The target is the virion structural protein of Salacisavirus pssm2.

Target sequence, possibly a single domain: MQAVFTTNITIYTGTDFAQTFVLEDTQSNSVMNLNDYTGCAQLKRFESSTKTADFAISFASDRNTGRLSIEMLESVTSTLKPGKYFYDLLLNSPNGTTTRVVEGVALVKKSVTRL

Starting nanobody, numbered sequentially: QVQLVESGGGLVQAGGSLRLSCAASESISSFYAMGWFRQAPGPEREFVATIFHILGDTYYRNSVKGRFTISRDNAKNTVYLQMNNMKPEDTAVYYCAALRRYTGEGEEDYDYWGQGTQVTVSS

Co-folded model of the target and the binder:
């Protein structure tokens, strides 16, 4: 049985964005071993729409910590229109299984400071 | 046109140290990550070290962990590789690389590459 962690994030246009997650096996209550995993995370304006942007994925160097981050550079966040978006994070296991591990709403807000 | 220029390569005795520099033609804050790769005689470049911009996380190939340190100086648009306790197997051409475009595929495919600098470790 696969558990999906649902959480909402906020992205301020014109800023760098990063969000760290610690993934756990819900059956054992231990952190996931992320050795040899890859991942993909996307931002969409509507659930059924085409992709608006990709997140870069960064895994902790000790993959036994279950820690990974999704990131978006200021140059990308500057292109986003403010509003409500949806995002998810999929992991590909070393034996070929793809699972959704995080999902939620991404609220994109305009920054008040101009750079 | 992003340009990456490596320097600091050369000859060093086993057990010695070298510091490589990679100067970027634009702000290194515009990349998700910068890193070092190396190629000995043979078909593949191998990963050495990377540093991510936003959270500052660093990653190392297991064989260099504890001996090599990647760092950056944002004011100089430069990334460094401090190589200590060098071994003959560290002999290679070292390449600086930078990642800006992330498409969700091929996370290890860096967009920009330097010309390389030779590092030779004498036994």

All structures and binding effects described here are calculated, and none is measured.

Round 1. Binder Y32 packs against target A56, E71, M72 and L73, hydrogen-bonding to the L73 backbone. Binder Y59 lies along target S58 to S61, and binder Y102 along target F55 to I57. What do Y32M, Y59S and Y102W do together?

Prediction: The modelled interface is about as good as before, and the start remains the working design. M32 keeps most of the packing without the hydrogen bond, and S59 loses contact. New hydrogen bonds, from W102 to the target F55 backbone and binder T58 to target S61, may compensate.

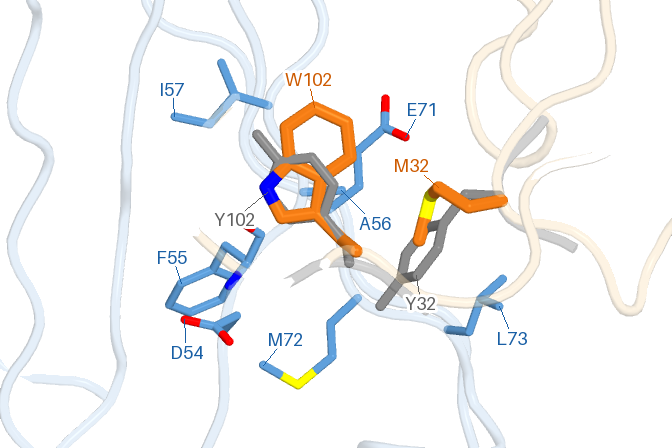
Y32M and Y102W near target F55, A56 and L73, with old side chains gray, new ones orange and target residues blue. Dashes in these pictures mark polar contacts in a single prediction; some don't hold up in repeat predictions, and the text doesn't count them.

Round 2. Binder L55 rests on target A18, while binder Y32 and Y102 both cover target A56. How does the combination Y32Q, L55E and Y102A fare?

Prediction: It is strongly disfavored by the calculation, which finds no reliable binding arrangement. Losing two aromatic rings and a leucine probably removes too much nonpolar packing.

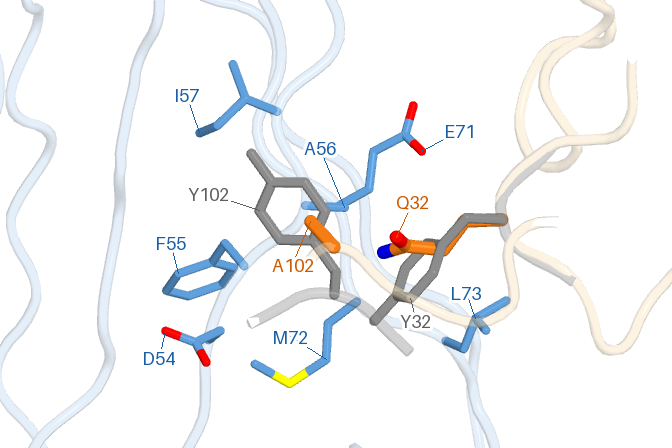
Y32Q and Y102A superimposed near target F55, A56 and L73.

Round 3. Binder S29 grazes target L73, binder F52 packs against target S58, and binder D109 has no lasting contact. What follows from S29R, F52R and D109Y?

Prediction: The modelled interface improves, and all three edits enter the working design. R52 keeps the packing, hydrogen-bonds to target S58 and forms a salt bridge with target E71. Binder E105 also pairs with target R63, while R29 and Y109 add no contacts. Arginine's fit to this polar, acidic spot is a plausible cause, though it is not tested alone.

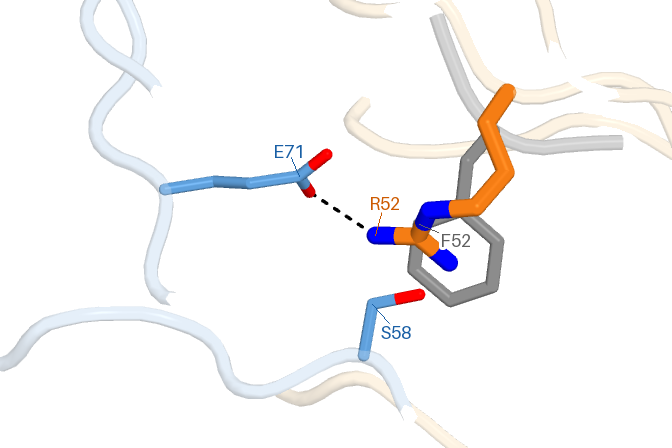
F52R with target S58 and E71.

Round 4. Binder R100, in CDR3, only brushes target L73. What is the effect of R100Y?

Prediction: The edit is disfavored by the calculation. Y100 makes no lasting target contact, and so small a change in contacts does not explain the result.

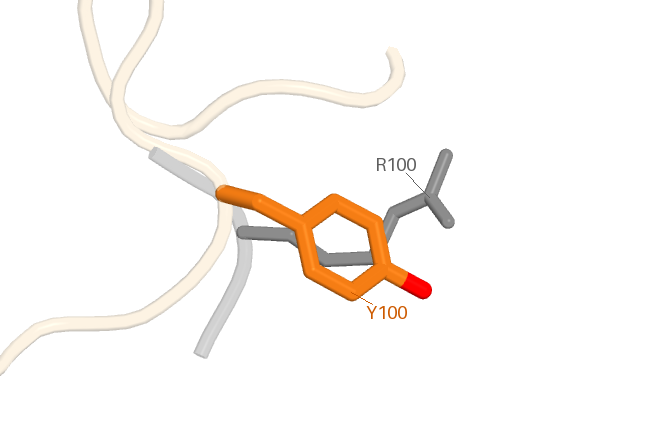
R100Y, with no target residue close enough to draw.

Round 5. Binder H53 hydrogen-bonds to target D16. Binder T103 packs against target A56 and I57 and hydrogen-bonds to the I57 backbone. What happens with H53G and T103V?

Prediction: The modelled interface deteriorates sharply, leaving the binder's placement uncertain. Both edits remove hydrogen-bonding groups, and glycine may also loosen CDR2, but their effects cannot be separated.

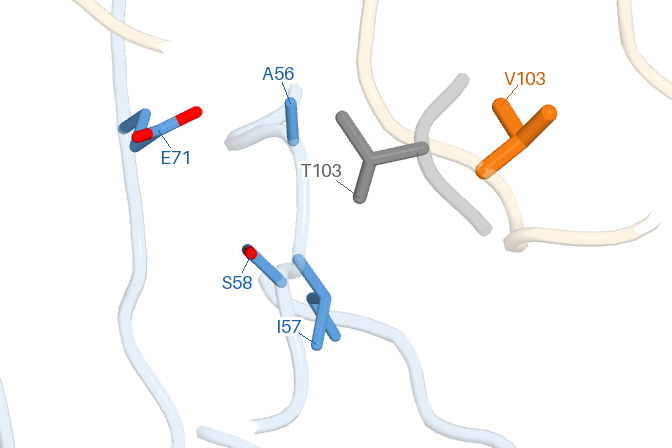
T103V superimposed near target A56 and I57.

Round 6. Binder H53, L55 and Y59 meet target D16, A18 and S61, respectively. How do H53I, L55V and Y59L compare?

Prediction: Predicted binding is reduced. I53 loses target D16, V55 shifts to target E71, and L59 stays on target S61. Binder I54 also leaves target F17. The missing hydrogen bond at 53 may contribute.

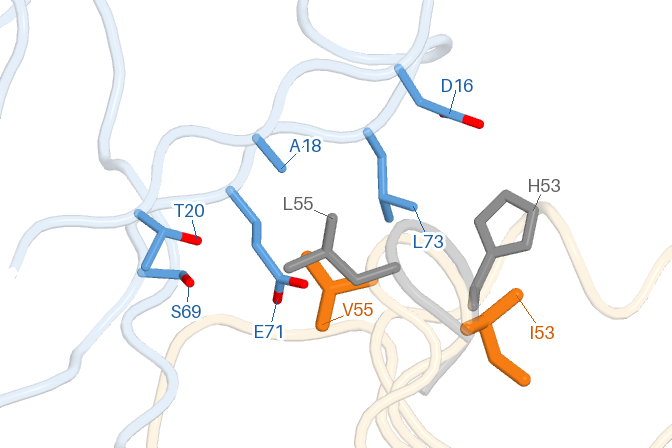
H53I and L55V near target D16, A18 and E71.

Round 7. Binder I54 nestles among target D16, F17, E71 and L73, between binder Y32's contact at L73 and binder H53's at D16. What do Y32L, H53Y and I54F give?

Prediction: The calculation heavily disfavors them and settles on no dependable complex. Larger rings may crowd CDR2, while leucine lacks the hydroxyl of Y32.

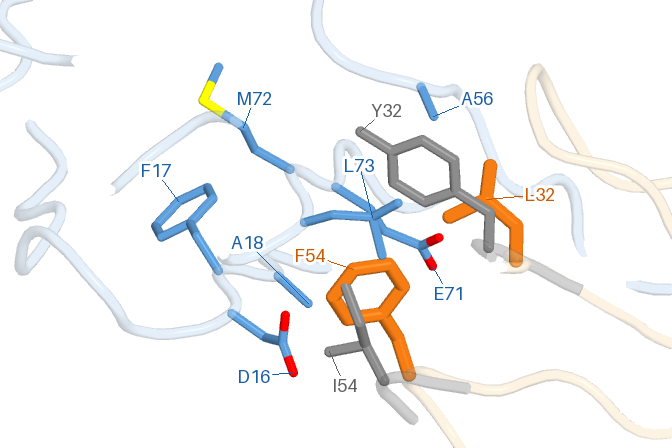
Y32L and I54F near target D16, F17, E71 and L73.

Round 8. Binder F31 lightly touches target L73, against which binder Y32 and I54 both pack. What comes of F31V, Y32I and I54W?

Prediction: Predicted binding is greatly reduced, with no trustworthy placement. Tryptophan may be too bulky at 54, and the smaller CDR1 residues may cover target L73 poorly.

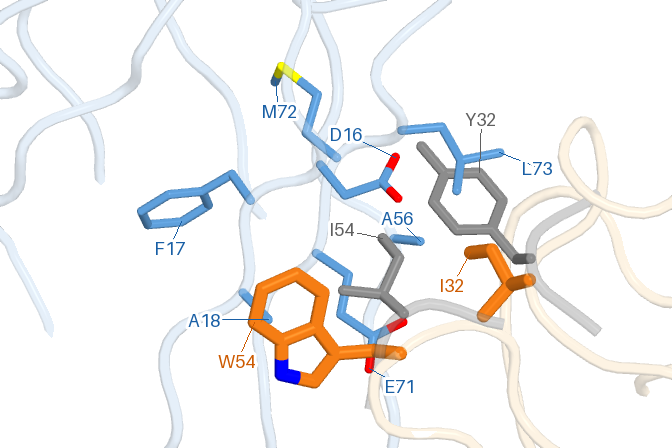
Y32I and I54W near target F17, E71 and L73.

Round 9. Binder Y32 and H53 hydrogen-bond to target L73 and D16, and binder Y59 rests on target S61. What if all stay aromatic, as Y32W, H53F and Y59F?

Prediction: The modelled interface deteriorates badly, and no convincing complex emerges. Aromatic character alone seems insufficient, perhaps because ring size and the placement of polar atoms matter too.

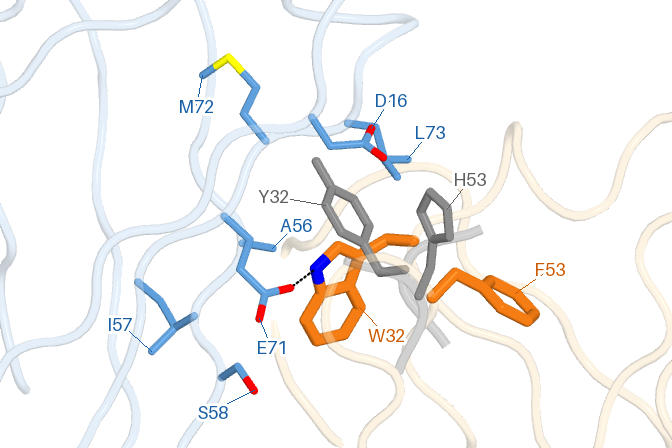
Y32W and H53F near target D16, A56 and L73.

Round 10. Binder Y32 covers target A56 and E71 to L73, and binder E105 pairs with target R63. How are Y32E and E105Y received?

Prediction: The pair is strongly disfavored by the calculation, and the binding geometry is unresolved. Glutamate at 32 could be repelled by target E71, while tyrosine at 105 cannot form a salt bridge.

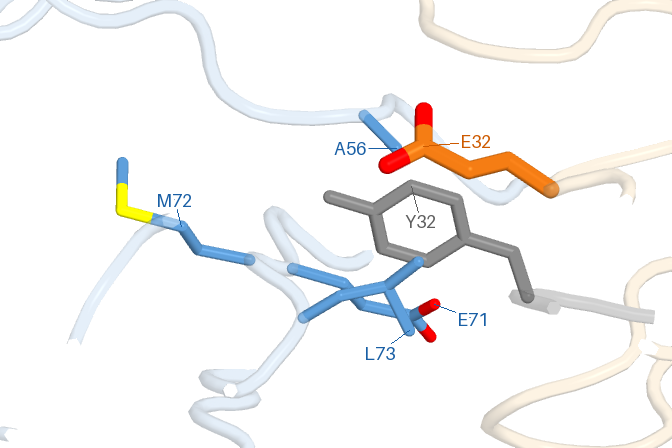
Y32E near target A56, E71 and L73.

Round 11. Binder E107, in CDR3, has no lasting contact with the target. What does E107P do?

Prediction: Predicted binding is improved, and P107 joins the working design. It makes no lasting contact either, so the benefit is presumably indirect, perhaps from a stiffer loop or less negative charge.

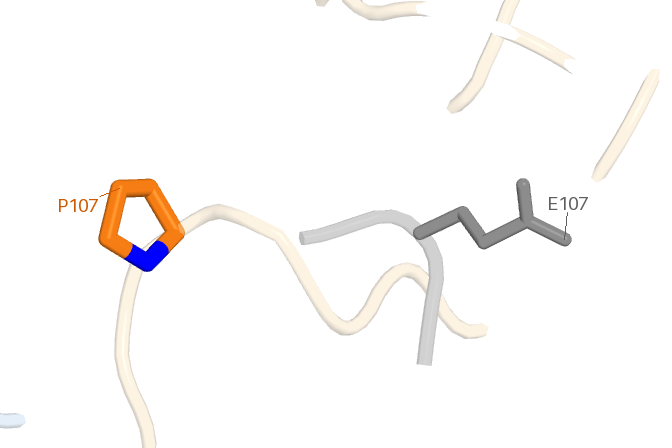
E107P in an overlay, with no target residue close enough to draw.

Round 12. Binder R100 now has no lasting target contact. What does R100G change?

Prediction: The modelled interface deteriorates. G100 merely grazes target L73, which explains little. Since tyrosine also does worse here, arginine may help through its charge or by supporting the loop.

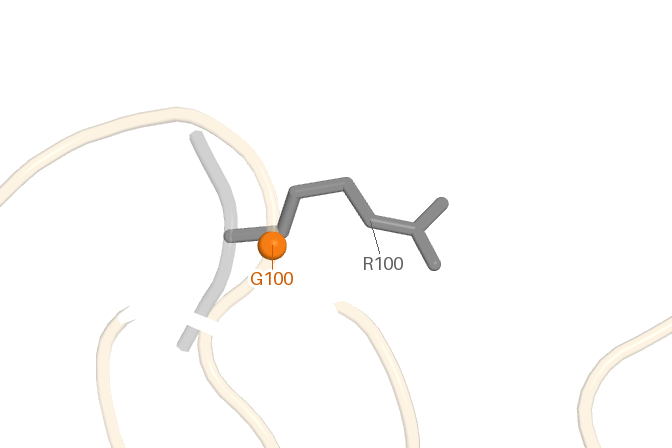
R100G, with no target residue close enough to draw.

Round 13. Binder H53 still hydrogen-bonds to target D16. What is the result of H53L alone?

Prediction: Predicted binding is reduced by a wide margin. L53 makes no lasting contact, and binder I54 slips off target F17 and E71. Binder R29 pairs with target D16 and binder L55 reaches target E71, without making up the loss. Histidine's bond probably helps seat CDR2.

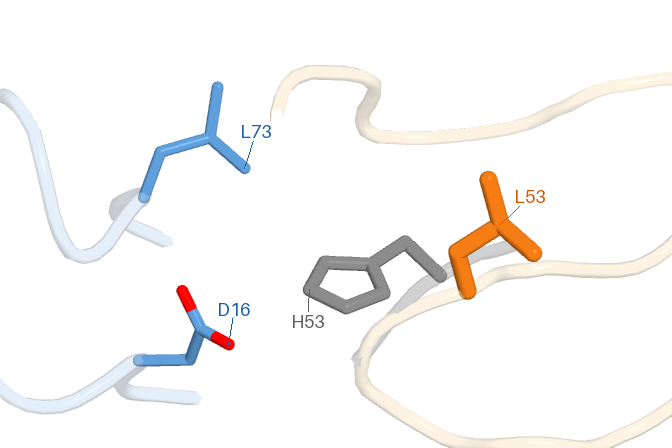
H53L near target D16 and L73.

Round 14. In the current working design, binder T103 and E105 no longer hold steady target contacts. What do T103R and E105D bring?

Prediction: The pair is favored by the calculation and carried forward. R103 has no lasting contact, and D105 just brushes target I57 and F59. Binder R52 gains a hydrogen bond to the target I57 backbone, while binder I54 leaves target F17. A subtle repositioning may be responsible, though neither edit can be credited alone.

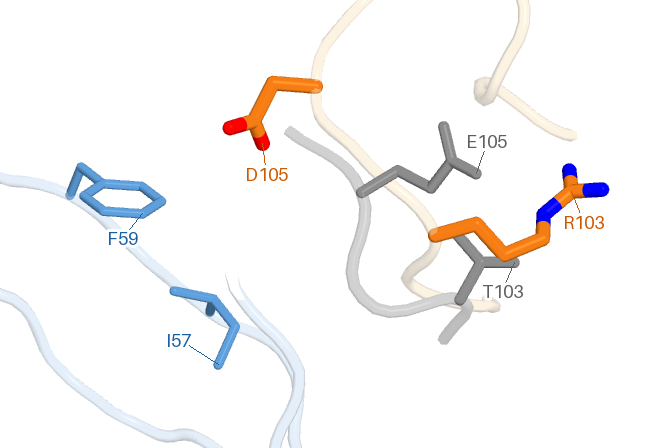
T103R and E105D in an overlay near target I57 and F59.

Round 15. Binder R52 engages target I57, S58 and E71. Binder F31 grazes target L73, and binder D57 grazes target S58. Where do F31W, R52V and D57R lead?

Prediction: The modelled interface deteriorates severely, with no reliable fit. Valine can supply neither the salt bridge nor the hydrogen bond of R52, though the other edits may also contribute.

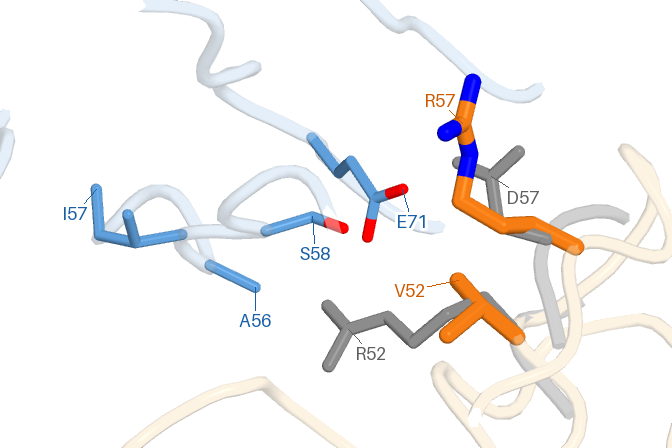
R52V and D57R superimposed near target I57, S58 and E71.

Round 16. Binder Y32 packs against target A56, M72, L73 and the acidic E71, and bonds to the L73 backbone. How does Y32R perform?

Prediction: Predicted binding is much reduced, and the binder cannot be placed with confidence. Despite the nearby acid, this site seems to want a largely nonpolar side chain, consistent with methionine being tolerated in round 1.

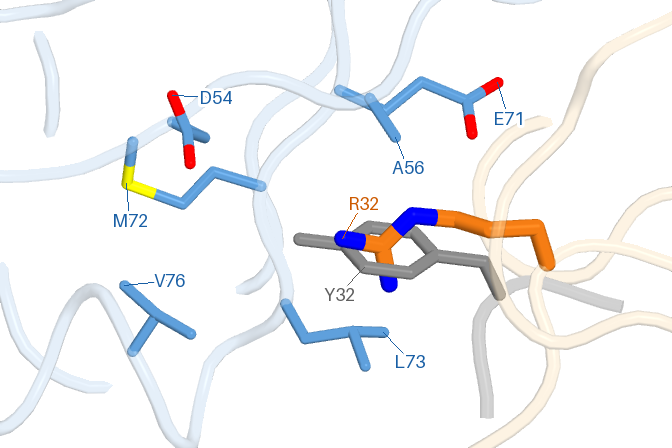
Y32R near target A56, E71, M72 and L73.

Round 17. Binder H53 has its hydrogen bond to the acidic target D16. What happens with H53R?

Prediction: The calculation disfavors the edit, even though R53 forms a salt bridge with target D16. Arginine does less harm than leucine did, suggesting that a polar partner matters but that histidine's compact shape fits better.

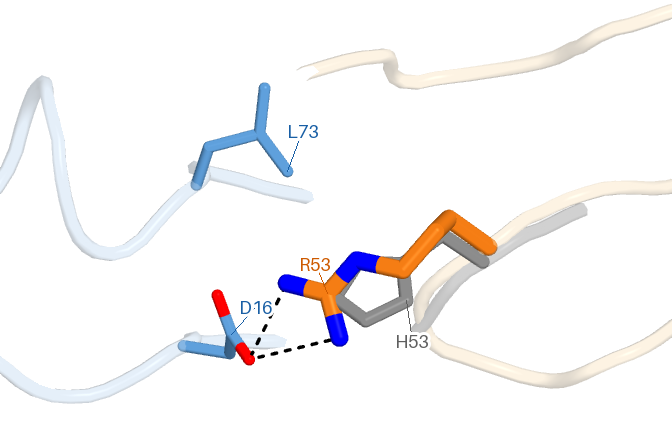
H53R near target D16 and L73.

Round 18. Binder R52 bonds to target E71 and the I57 backbone and packs against target S58. Binder I54 packs against target D16, E71 and L73. What do R52K and I54T yield?

Prediction: They are strongly disfavored by the calculation, which gives no credible complex. Lysine keeps the charge but lacks arginine's broad hydrogen-bonding group, and threonine offers less nonpolar surface. Either could be responsible.

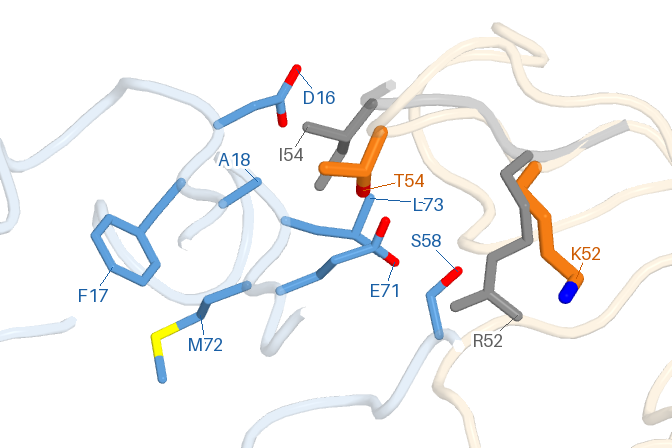
R52K and I54T superimposed near target D16, S58, E71 and L73.

The best design overall comes from round 14 and carries S29R, F52R, T103R, E105D, E107P and D109Y. Its interface is modelled with confidence, and its predicted binding is greatly improved over the start.

Final sequence: QVQLVESGGGLVQAGGSLRLSCAASESIRSFYAMGWFRQAPGPEREFVATIRHILGDTYYRNSVKGRFTISRDNAKNTVYLQMNNMKPEDTAVYYCAALRRYRGDGPEYYDYWGQGTQVTVSS

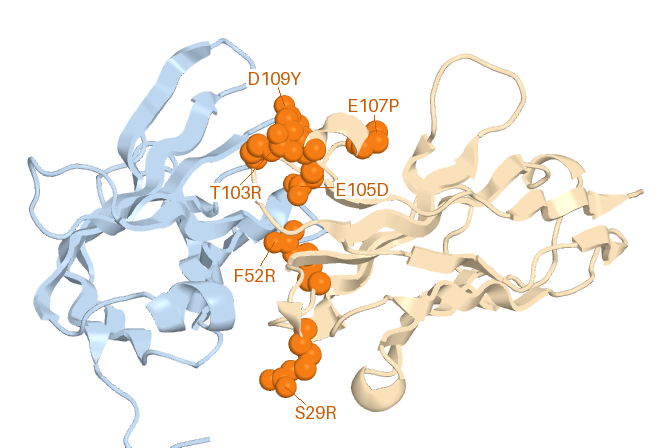
The final complex, with the target pale blue, the binder pale orange and side chains that differ from the start as orange spheres.

Against this target, the predictions favor a binder that combines nonpolar packing with well-placed hydrogen bonds along exposed strands. Tyrosine at binder position 32 covers target A56 and E71 to L73 and bonds to the backbone. Arginine at 52 links target E71, S58 and the I57 backbone, and histidine at 53 meets target D16. Binder I54 and L55 supply medium-sized nonpolar side chains against target L73 and A18, respectively. Binder Y59 hydrogen-bonds to target S58 and the F59 backbone, and binder Y102 covers target A56 and I57, although both were replaced in one combination without a net loss. In CDR3, the predictions also favor R100, P107 and R103 together with D105, despite little direct contact.

The clearest things to avoid are arginine at 32, leucine or arginine at 53, and tyrosine or glycine at 100, each disfavored alone. Combinations that replace R52, put a large ring or threonine at 54, or place glutamate or glutamine at 32 also fare poorly in the calculation, though the individual edits are not isolated.